# Mutations in a minibinder against a DUF3558 domain-containing protein

The target is a DUF3558 domain-containing protein from Actinoplanes.

Target sequence: MRVRVITAALLIVLAGGCARGDVTTGAPAPVPARSGAPAPDVHDRWKSCDTAAPPSVDDWFTAGQDALGLPRLDDGFRPVAAIVCRVEMREVPGTGMVAIAEEVRADDLTALLSALRLPDEPATAEACTEELPLVPWLALVDRDGRWIRPGVPIDSCRKPRIEFRQAYGALVTTVVTSRRLPGR

Starting binder sequence: MVVDLYEDSPVDAIREVLEIFMKLKEPLIGLYEDKDGNIFKFVVNPDENGNPKTEEYKVRPRKKQ

A model of the two together, with the target as the first chain:
């Protein structure tokens, strides 16, 4: 369903000096339970996002969300790099906003690993906002090229913990591959 | 300001909301519902240089069993 929400009064209320992403308060949104498996599945040699990620690039935008339910990183896997499969928007002079599918690599994992090892918080009975932040499609790769997708720790509202979001945002990344997606 | 986005995919919806932001240069919220009923919320604010900084959310299904 597509809904037009814009009126002169609505625009003023929503944009009138409050440009923050205010959220609607409501019942806790359903989030799949954490897998009962003791550790993430270990995959053979990493090849590429195109091989590992869902077959449609449009699905890459949301493909990371199941990580909220994946098994948590344990001590048995010793990662040396993280790979993120993502879509970025880039302004191209003369063309406008262009979508870029990217595979990026990060080698300094100190903050990310500390965040990934944090426990899930106990659930709250209090109201939670309905918005669930999108979680990136993220893999960890070991020295031998084997890889996992680690479960992302959740907060009391079953959203990704802020520590994970901050550690992810602080990663220093290098673009390994990129390709331009078709425009509208 | 809140806008409804009428696109075939979340990627196209994000592109549209960012194009609107580049014209208006004001805080913006884009709402997008896909063909399966999933609702997405894209919050766009200017950074200190006037460039868009986007936060993306999936609105959790409201139907309870």
């Amino acid at each position: 369903m597509r809904v037009r929400v814009i009126t002169a009064a609505l625009l003023i209320v929503l944009a009138g000096g409050c440009a923050r992403g205010d959220v609607t308060t409501g019942a806790p949104a359903p989030v799949p339970a954490r897998s009962g498996a003791p550790a993430p599945d270990v995959h053979d040699r990493w090849k590429s996002c195109d091989t590992a990620a869902p077959p449609s690039v449009d699905d890459w935008f949301t493909a990371g969300q199941d990580a909220l339910g994946l098994p948590r990183l344990d001590d048995g896997f010793r990662p040396v790099a993280a790979i993120v499969c993502r879509v970025e928007m880039r302004e191209v002079p003369g063309t406008g906003m262009v979508a870029i599918a990217e595979e990026v690599r990060a080698d300094d994992l100190t903050a990310l690993l500390s965040a990934l090892r944090l426990p899930d918080e106990p659930a709250t009975a209090e109201a939670c906002t309905e918005e669930l932040p999108l979680v990136p499609w993220l893999a960890l790769v070991d020295r031998d090229g084997r890889w996992i997708r680690p479960g992302v720790p959740i907060d009391s509202c079953r959203k990704p913990r802020i520590e994970f979001r901050q550690a992810y945002g602080a990663l220093v990344t290098t673009v390994v591959t990129s390709r331009r997606l078709p425009g509208r | 300001m809140v806008v409804d986005l009428y696109e075939d995919s979340p990627v196209d919806a994000i592109r549209e909301v960012l194009e609107i932001f580049m014209k208006l240069k004001e805080p913006l919220i884009g709402l997008y519902e896909d063909k399966d009923g999933n609702i997405f919320k894209f919050v766009v604010n200017p950074d200190e240089n006037g460039n868009p900084k986007t936060e993306e959310y999936k609105v959790r299904p409201r139907k309870k069993q």

All structures and changes in binding described here are computational predictions, and none has been checked by measurement.

1. Arg15→Leu, in the binder's helix, is predicted to weaken binding. The arginine lies against target Met89 and Met97 and hydrogen-bonds to the backbone of Met97 and Pro182. Leucine keeps both methionines and adds target Val98, but its side chain cannot donate hydrogen bonds. The site probably values a polar tip as well as an aliphatic stem, and the starting design remains the reference.

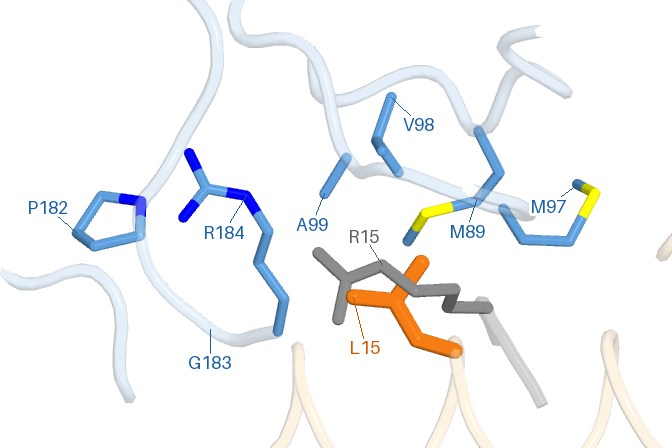
Arg15→Leu, with the old side chain in gray, the new one in orange and target residues, including Met89, Met97, Val98 and Pro182, in blue. Here and below, any dashes link polar atoms that lie close in one sampled model; the text follows the consensus of the predictions, so the two can differ.

2. Asp4→Met/Val59→Asn is expected to hurt badly. In the reference, Asp4 on the binder's first strand rests against target Arg4, while Val59 on the fourth strand only grazes target Glu130 and Glu131. The variant cannot be placed reliably on the target. Losing an acid beside an arginine could matter, as could losing a good strand-forming residue, but the two effects cannot be separated.

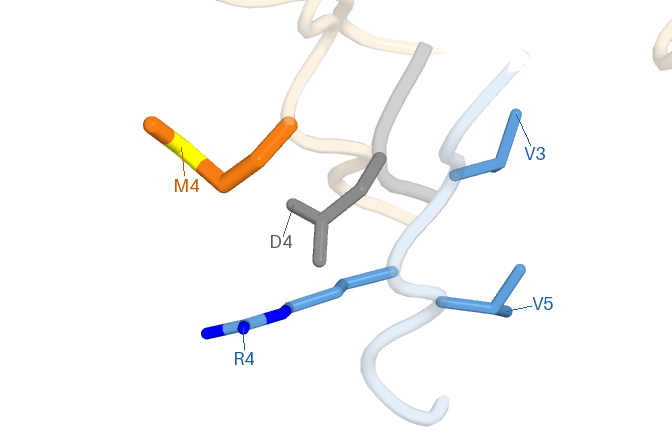
Asp4→Met beside target Val3, Arg4 and Val5.

3. With Lys41→Asn, on the third strand, predicted binding is weaker. The lysine lies along target Glu131 and forms a salt bridge with it, whereas the shorter, neutral asparagine finds no lasting partner. Binder Arg60 also loses its hydrogen bonds to target Glu130 and Cys157 and its contact with Leu132. A side chain that reaches Glu131 may therefore help seat this whole edge of the binder.

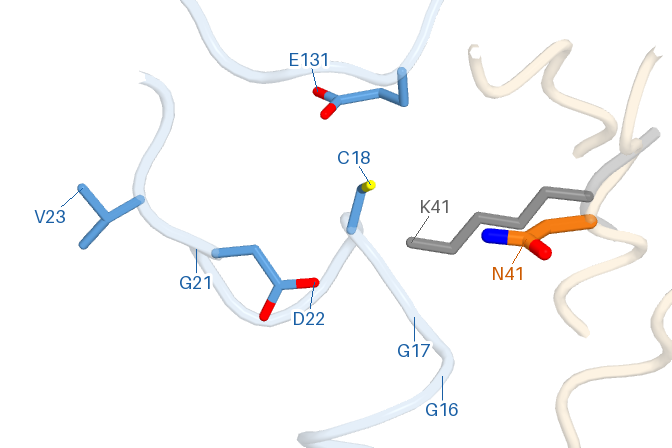
Lys41→Asn with target Glu131 and nearby residues including Cys18, Asp22 and Val23.

4. Phe40→Ser is predicted to destabilize the complex severely. This third-strand phenylalanine sits against Thr62 in a target helix, and with serine there is no dependable binding arrangement to inspect. A small polar group in place of the ring probably leaves a hole in the interface, and it may loosen the binder's own core too.

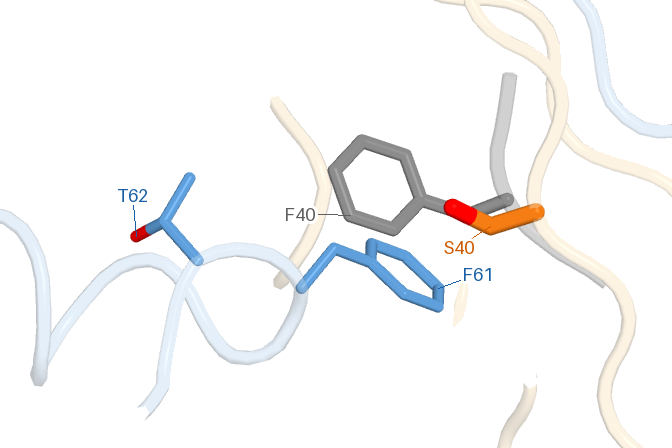
Phe40→Ser facing target Phe61 and Thr62.

5. Asp36→Lys, a charge reversal in a binder loop, is predicted to strengthen binding, and this variant becomes the reference. Neither side chain holds a steady contact with the target here. The binder shifts, so that its Asp4 forms a backbone hydrogen bond with target Arg4 and its Ile20 meets target Val3, while its Arg60 leaves target Leu132. Better overall electrostatics is plausible, but no direct contact at position 36 explains the gain.

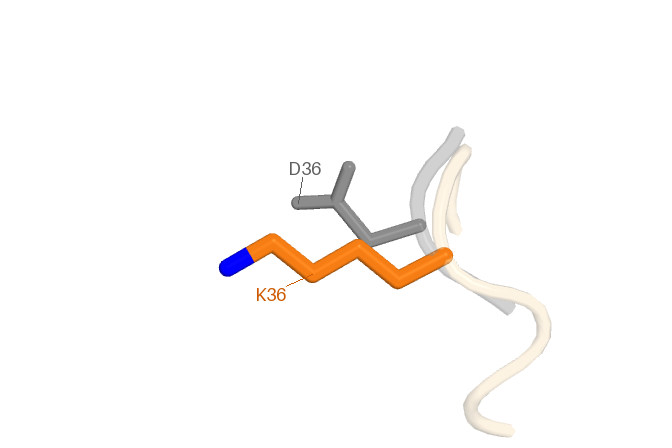
Asp36→Lys, with no target residue near enough to be shown.

6. Val3→Ile, on the binder's first strand, leaves predicted binding about the same and is not kept. The valine touches the target's own Val3, and the slightly larger isoleucine does not maintain that contact. This particular pairing seems to contribute little.

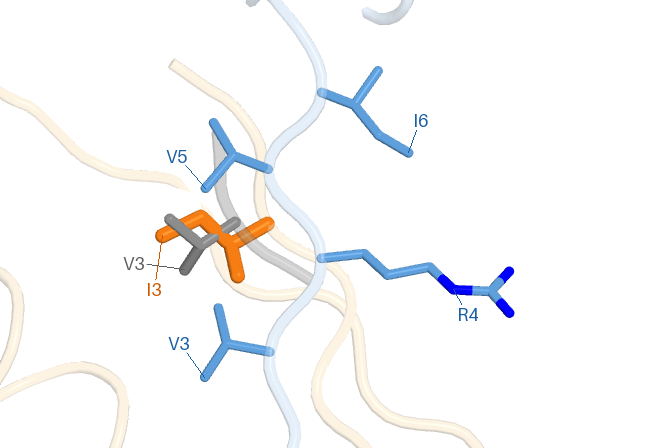
Binder Val3→Ile alongside target Val3, Arg4, Val5 and Ile6.

7. Leu5→Pro is expected to hurt. Leucine only brushes target Arg2, and proline is just as loosely associated with target Met1 and Val3. The binder moves, however: its Ser9 leaves target Asp58, and its Val11 trades target Val87 for Trp60. Proline lacks an amide hydrogen and restricts the backbone, so the likely cost is distortion of the first strand.

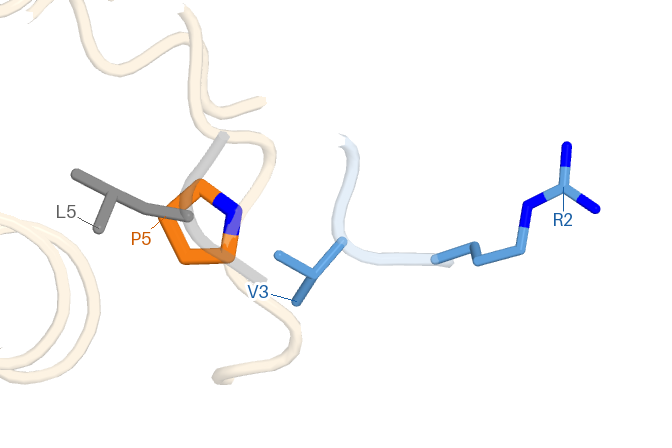
Leu5→Pro near target Arg2 and Val3.

8. Glu19→Tyr/Pro61→Lys is predicted to weaken binding. Glu19 in the helix leans on target Met97, and Pro61 in the C-terminal loop skims target Glu130; neither replacement engages the target consistently. Binder Ser9 and Val11 also come away from target Asp58 and Val87, respectively. Poorer cover of Met97 or a more flexible tail could be responsible, and the pair does not tell us which.

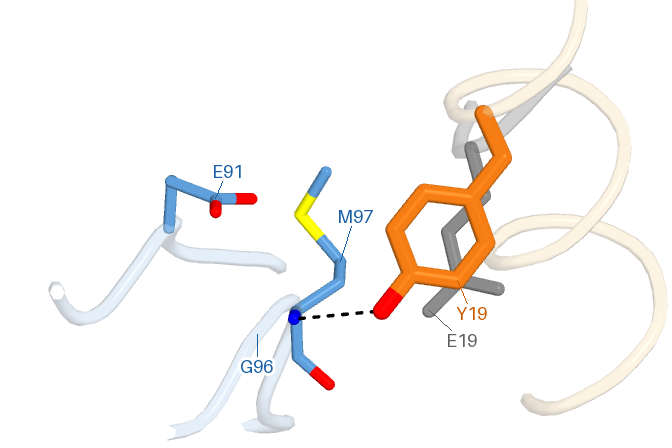
Glu19→Tyr with target Glu91, Gly96 and Met97.

9. For Asp8→Arg, predicted binding is far weaker. The aspartate, in the loop leading into the helix, has no persistent target partner, and the variant gives no trustworthy placement, so contacts do not explain the result. Arginine might be repelled by nearby target Arg184, or the loop might need aspartate to hold its shape.

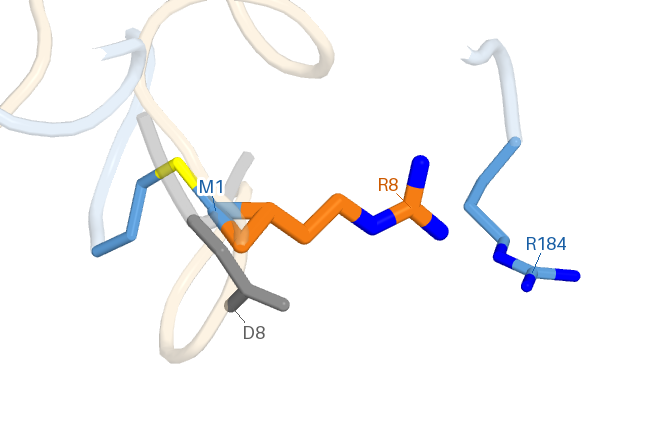
Asp8→Arg near target Met1 and Arg184.

10. Met22→Lys/Lys41→Phe makes no appreciable difference to predicted binding, and the reference stands. In the helix, Lys22 turns a marginal contact with target Glu91 into a salt bridge. Phe41 gives up the salt bridge to target Glu131 but, unlike asparagine, still lies against that residue. The binder resettles, gaining a hydrogen bond from its Tyr57 to target Arg165 and losing the backbone bond between its Asp4 and target Arg4. The gains and losses may simply cancel.

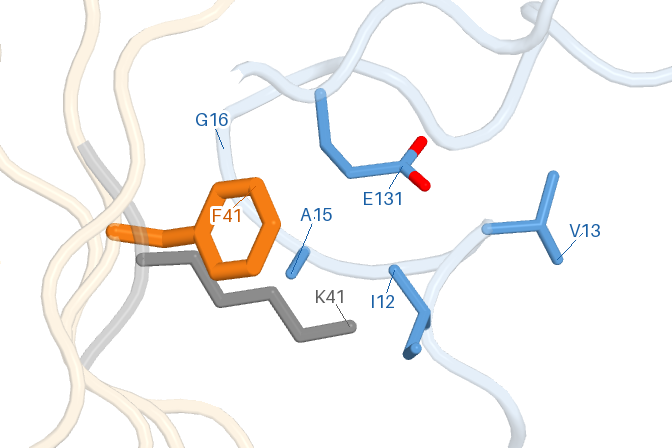
Lys41→Phe with target Ile12, Val13, Ala15, Gly16 and Glu131.

11. Glu7→Phe, in the loop after the first strand, is predicted to destabilize the complex. Glutamate hardly reaches target Met1 and Arg2, whereas phenylalanine contacts target Val3 and forms a backbone hydrogen bond with target Met1. The strand pairing rearranges as the binder shifts: binder Val3 bonds to target Val5, but binder Asp4 loses its backbone bond to target Arg4. Binder Tyr6 and Ile20 also part from target Arg4 and Val3, respectively. The new contacts apparently do not repay those they displace.

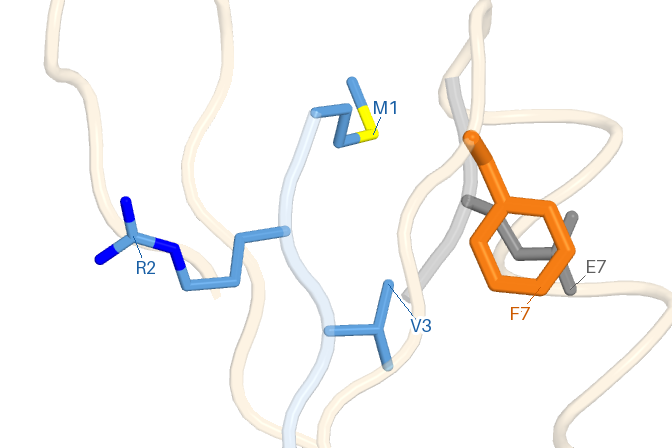
Glu7→Phe beside target Met1, Arg2 and Val3.

12. Lys58→Leu, on the fourth strand, is predicted to stabilize the complex and is carried forward. The lysine's only steady contact is a backbone hydrogen bond with target Leu132. Leucine preserves it and settles its side chain among target Thr62, Gln65 and Leu134, probably burying nonpolar surface that suits a charged group poorly. Elsewhere, binder Lys36 now forms a salt bridge with target Asp59, binder Pro10 replaces Ser9 against target Asp58, and binder Val11 moves from target Val87 to Leu181.

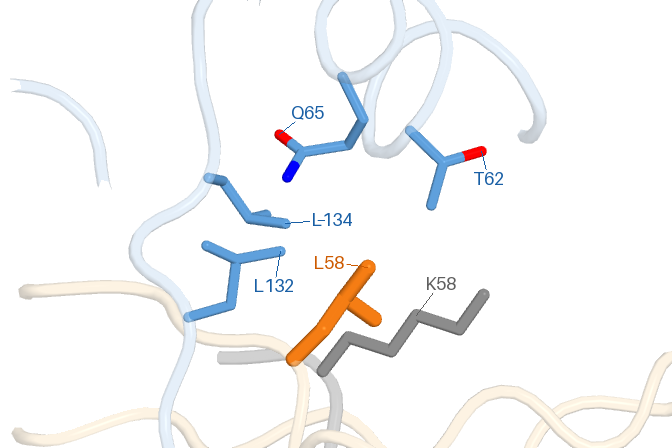
Lys58→Leu with target Thr62, Gln65, Leu132 and Leu134.

13. Tyr6→Phe/Ile14→Leu is expected to help, and both mutations enter the reference. Tyr6 lies against target Arg4, while Phe6, lacking the hydroxyl, lies against target Arg2 and pairs with its backbone. In the helix, Leu14 touches target Phe61 and Met89 just as isoleucine does, and binder Val11 regains target Val87. Longer backbone pairing and a better-fitting helix are both reasonable explanations, but neither mutation is tested alone.

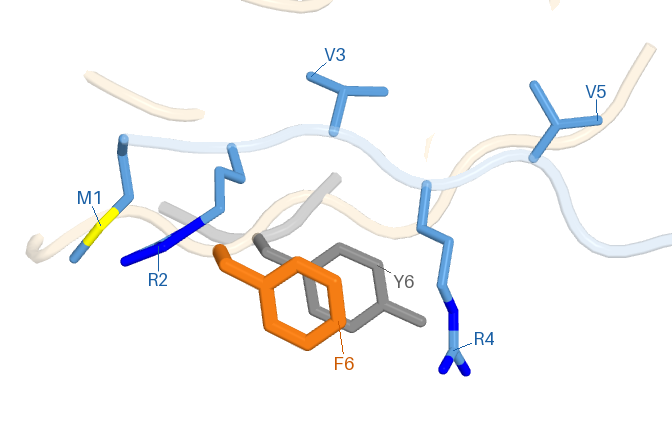
Tyr6→Phe alongside target Met1 through Val5.

14. With Val3→Leu, predicted binding is essentially unchanged, so valine stays. Either side chain contacts target Val3 and Val5, and an added contact between binder Val2 and target Ile6 brings no evident benefit. Together with the isoleucine variant, this suggests that the position accepts several aliphatic shapes without rewarding extra size.

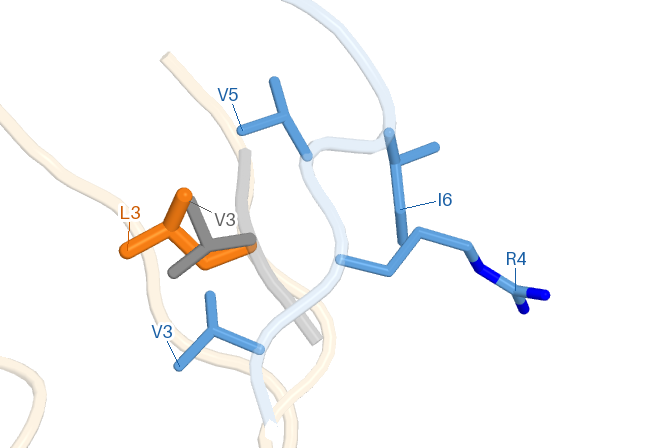
Binder Val3→Leu alongside target Val3, Arg4, Val5 and Ile6.

15. Phe6→Lys is expected neither to help nor to hurt, and it is not adopted. Lysine loses both the packing and the backbone bond with target Arg2. The binder shifts, and its Met1, Val2 and Val3 each give up an interaction with the target's N-terminal strand. The contacts do not explain why this costs so little, though they suggest that a ring at position 6 is dispensable.

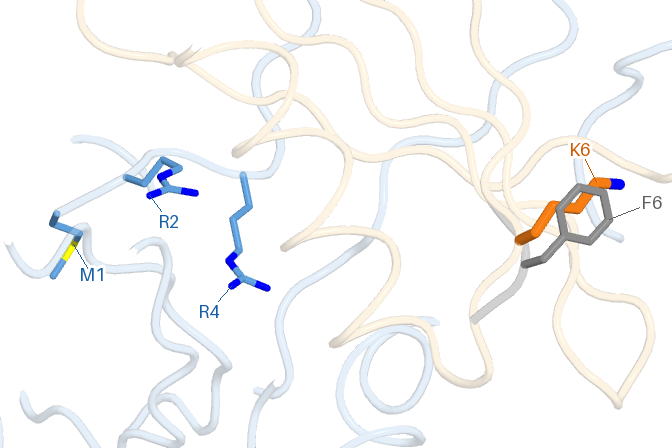
Phe6→Lys near target Met1, Arg2 and Arg4.

The best design overall is variant 13, which carries Tyr6→Phe/Ile14→Leu/Asp36→Lys/Lys58→Leu and is predicted to bind far more strongly than the starting design.

Final binder sequence: MVVDLFEDSPVDALREVLEIFMKLKEPLIGLYEDKKGNIFKFVVNPDENGNPKTEEYLVRPRKKQ

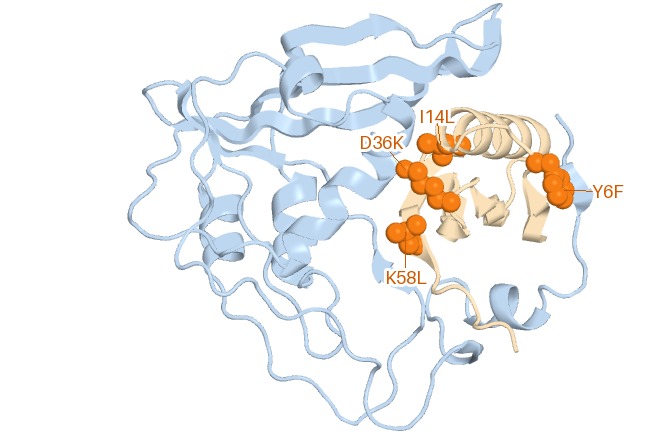
The final complex, with the target in pale blue, the binder in pale orange and the side chains that differ from the start as orange spheres.

The predictions favor a binder that covers the target's Phe61, Met89 and Met97 with a nonpolar helix face, here Pro10, Val11, Leu14 and Leu18, with Arg15 adding hydrogen bonds to the target backbone. On the sheet, they favor a large hydrophobic residue at 40 and leucine at 58, both against target Thr62 and Leu134, and a side chain at 41 that reaches target Glu131. Lysine is preferred over aspartate at 36, near target Asp59. Backbone pairing joins binder positions 56 and 58 to target Leu134 and Leu132, and the first strand to the target's N-terminal segment, where binder positions 3 and 6 tolerate some change.

They argue against small polar residues at binder positions 40 and 41, leucine at 15, proline at 5, phenylalanine at 7 and arginine at 8. Asp4, Glu19, Val59 and Pro61 are also safer left alone, although that evidence comes only from paired mutations.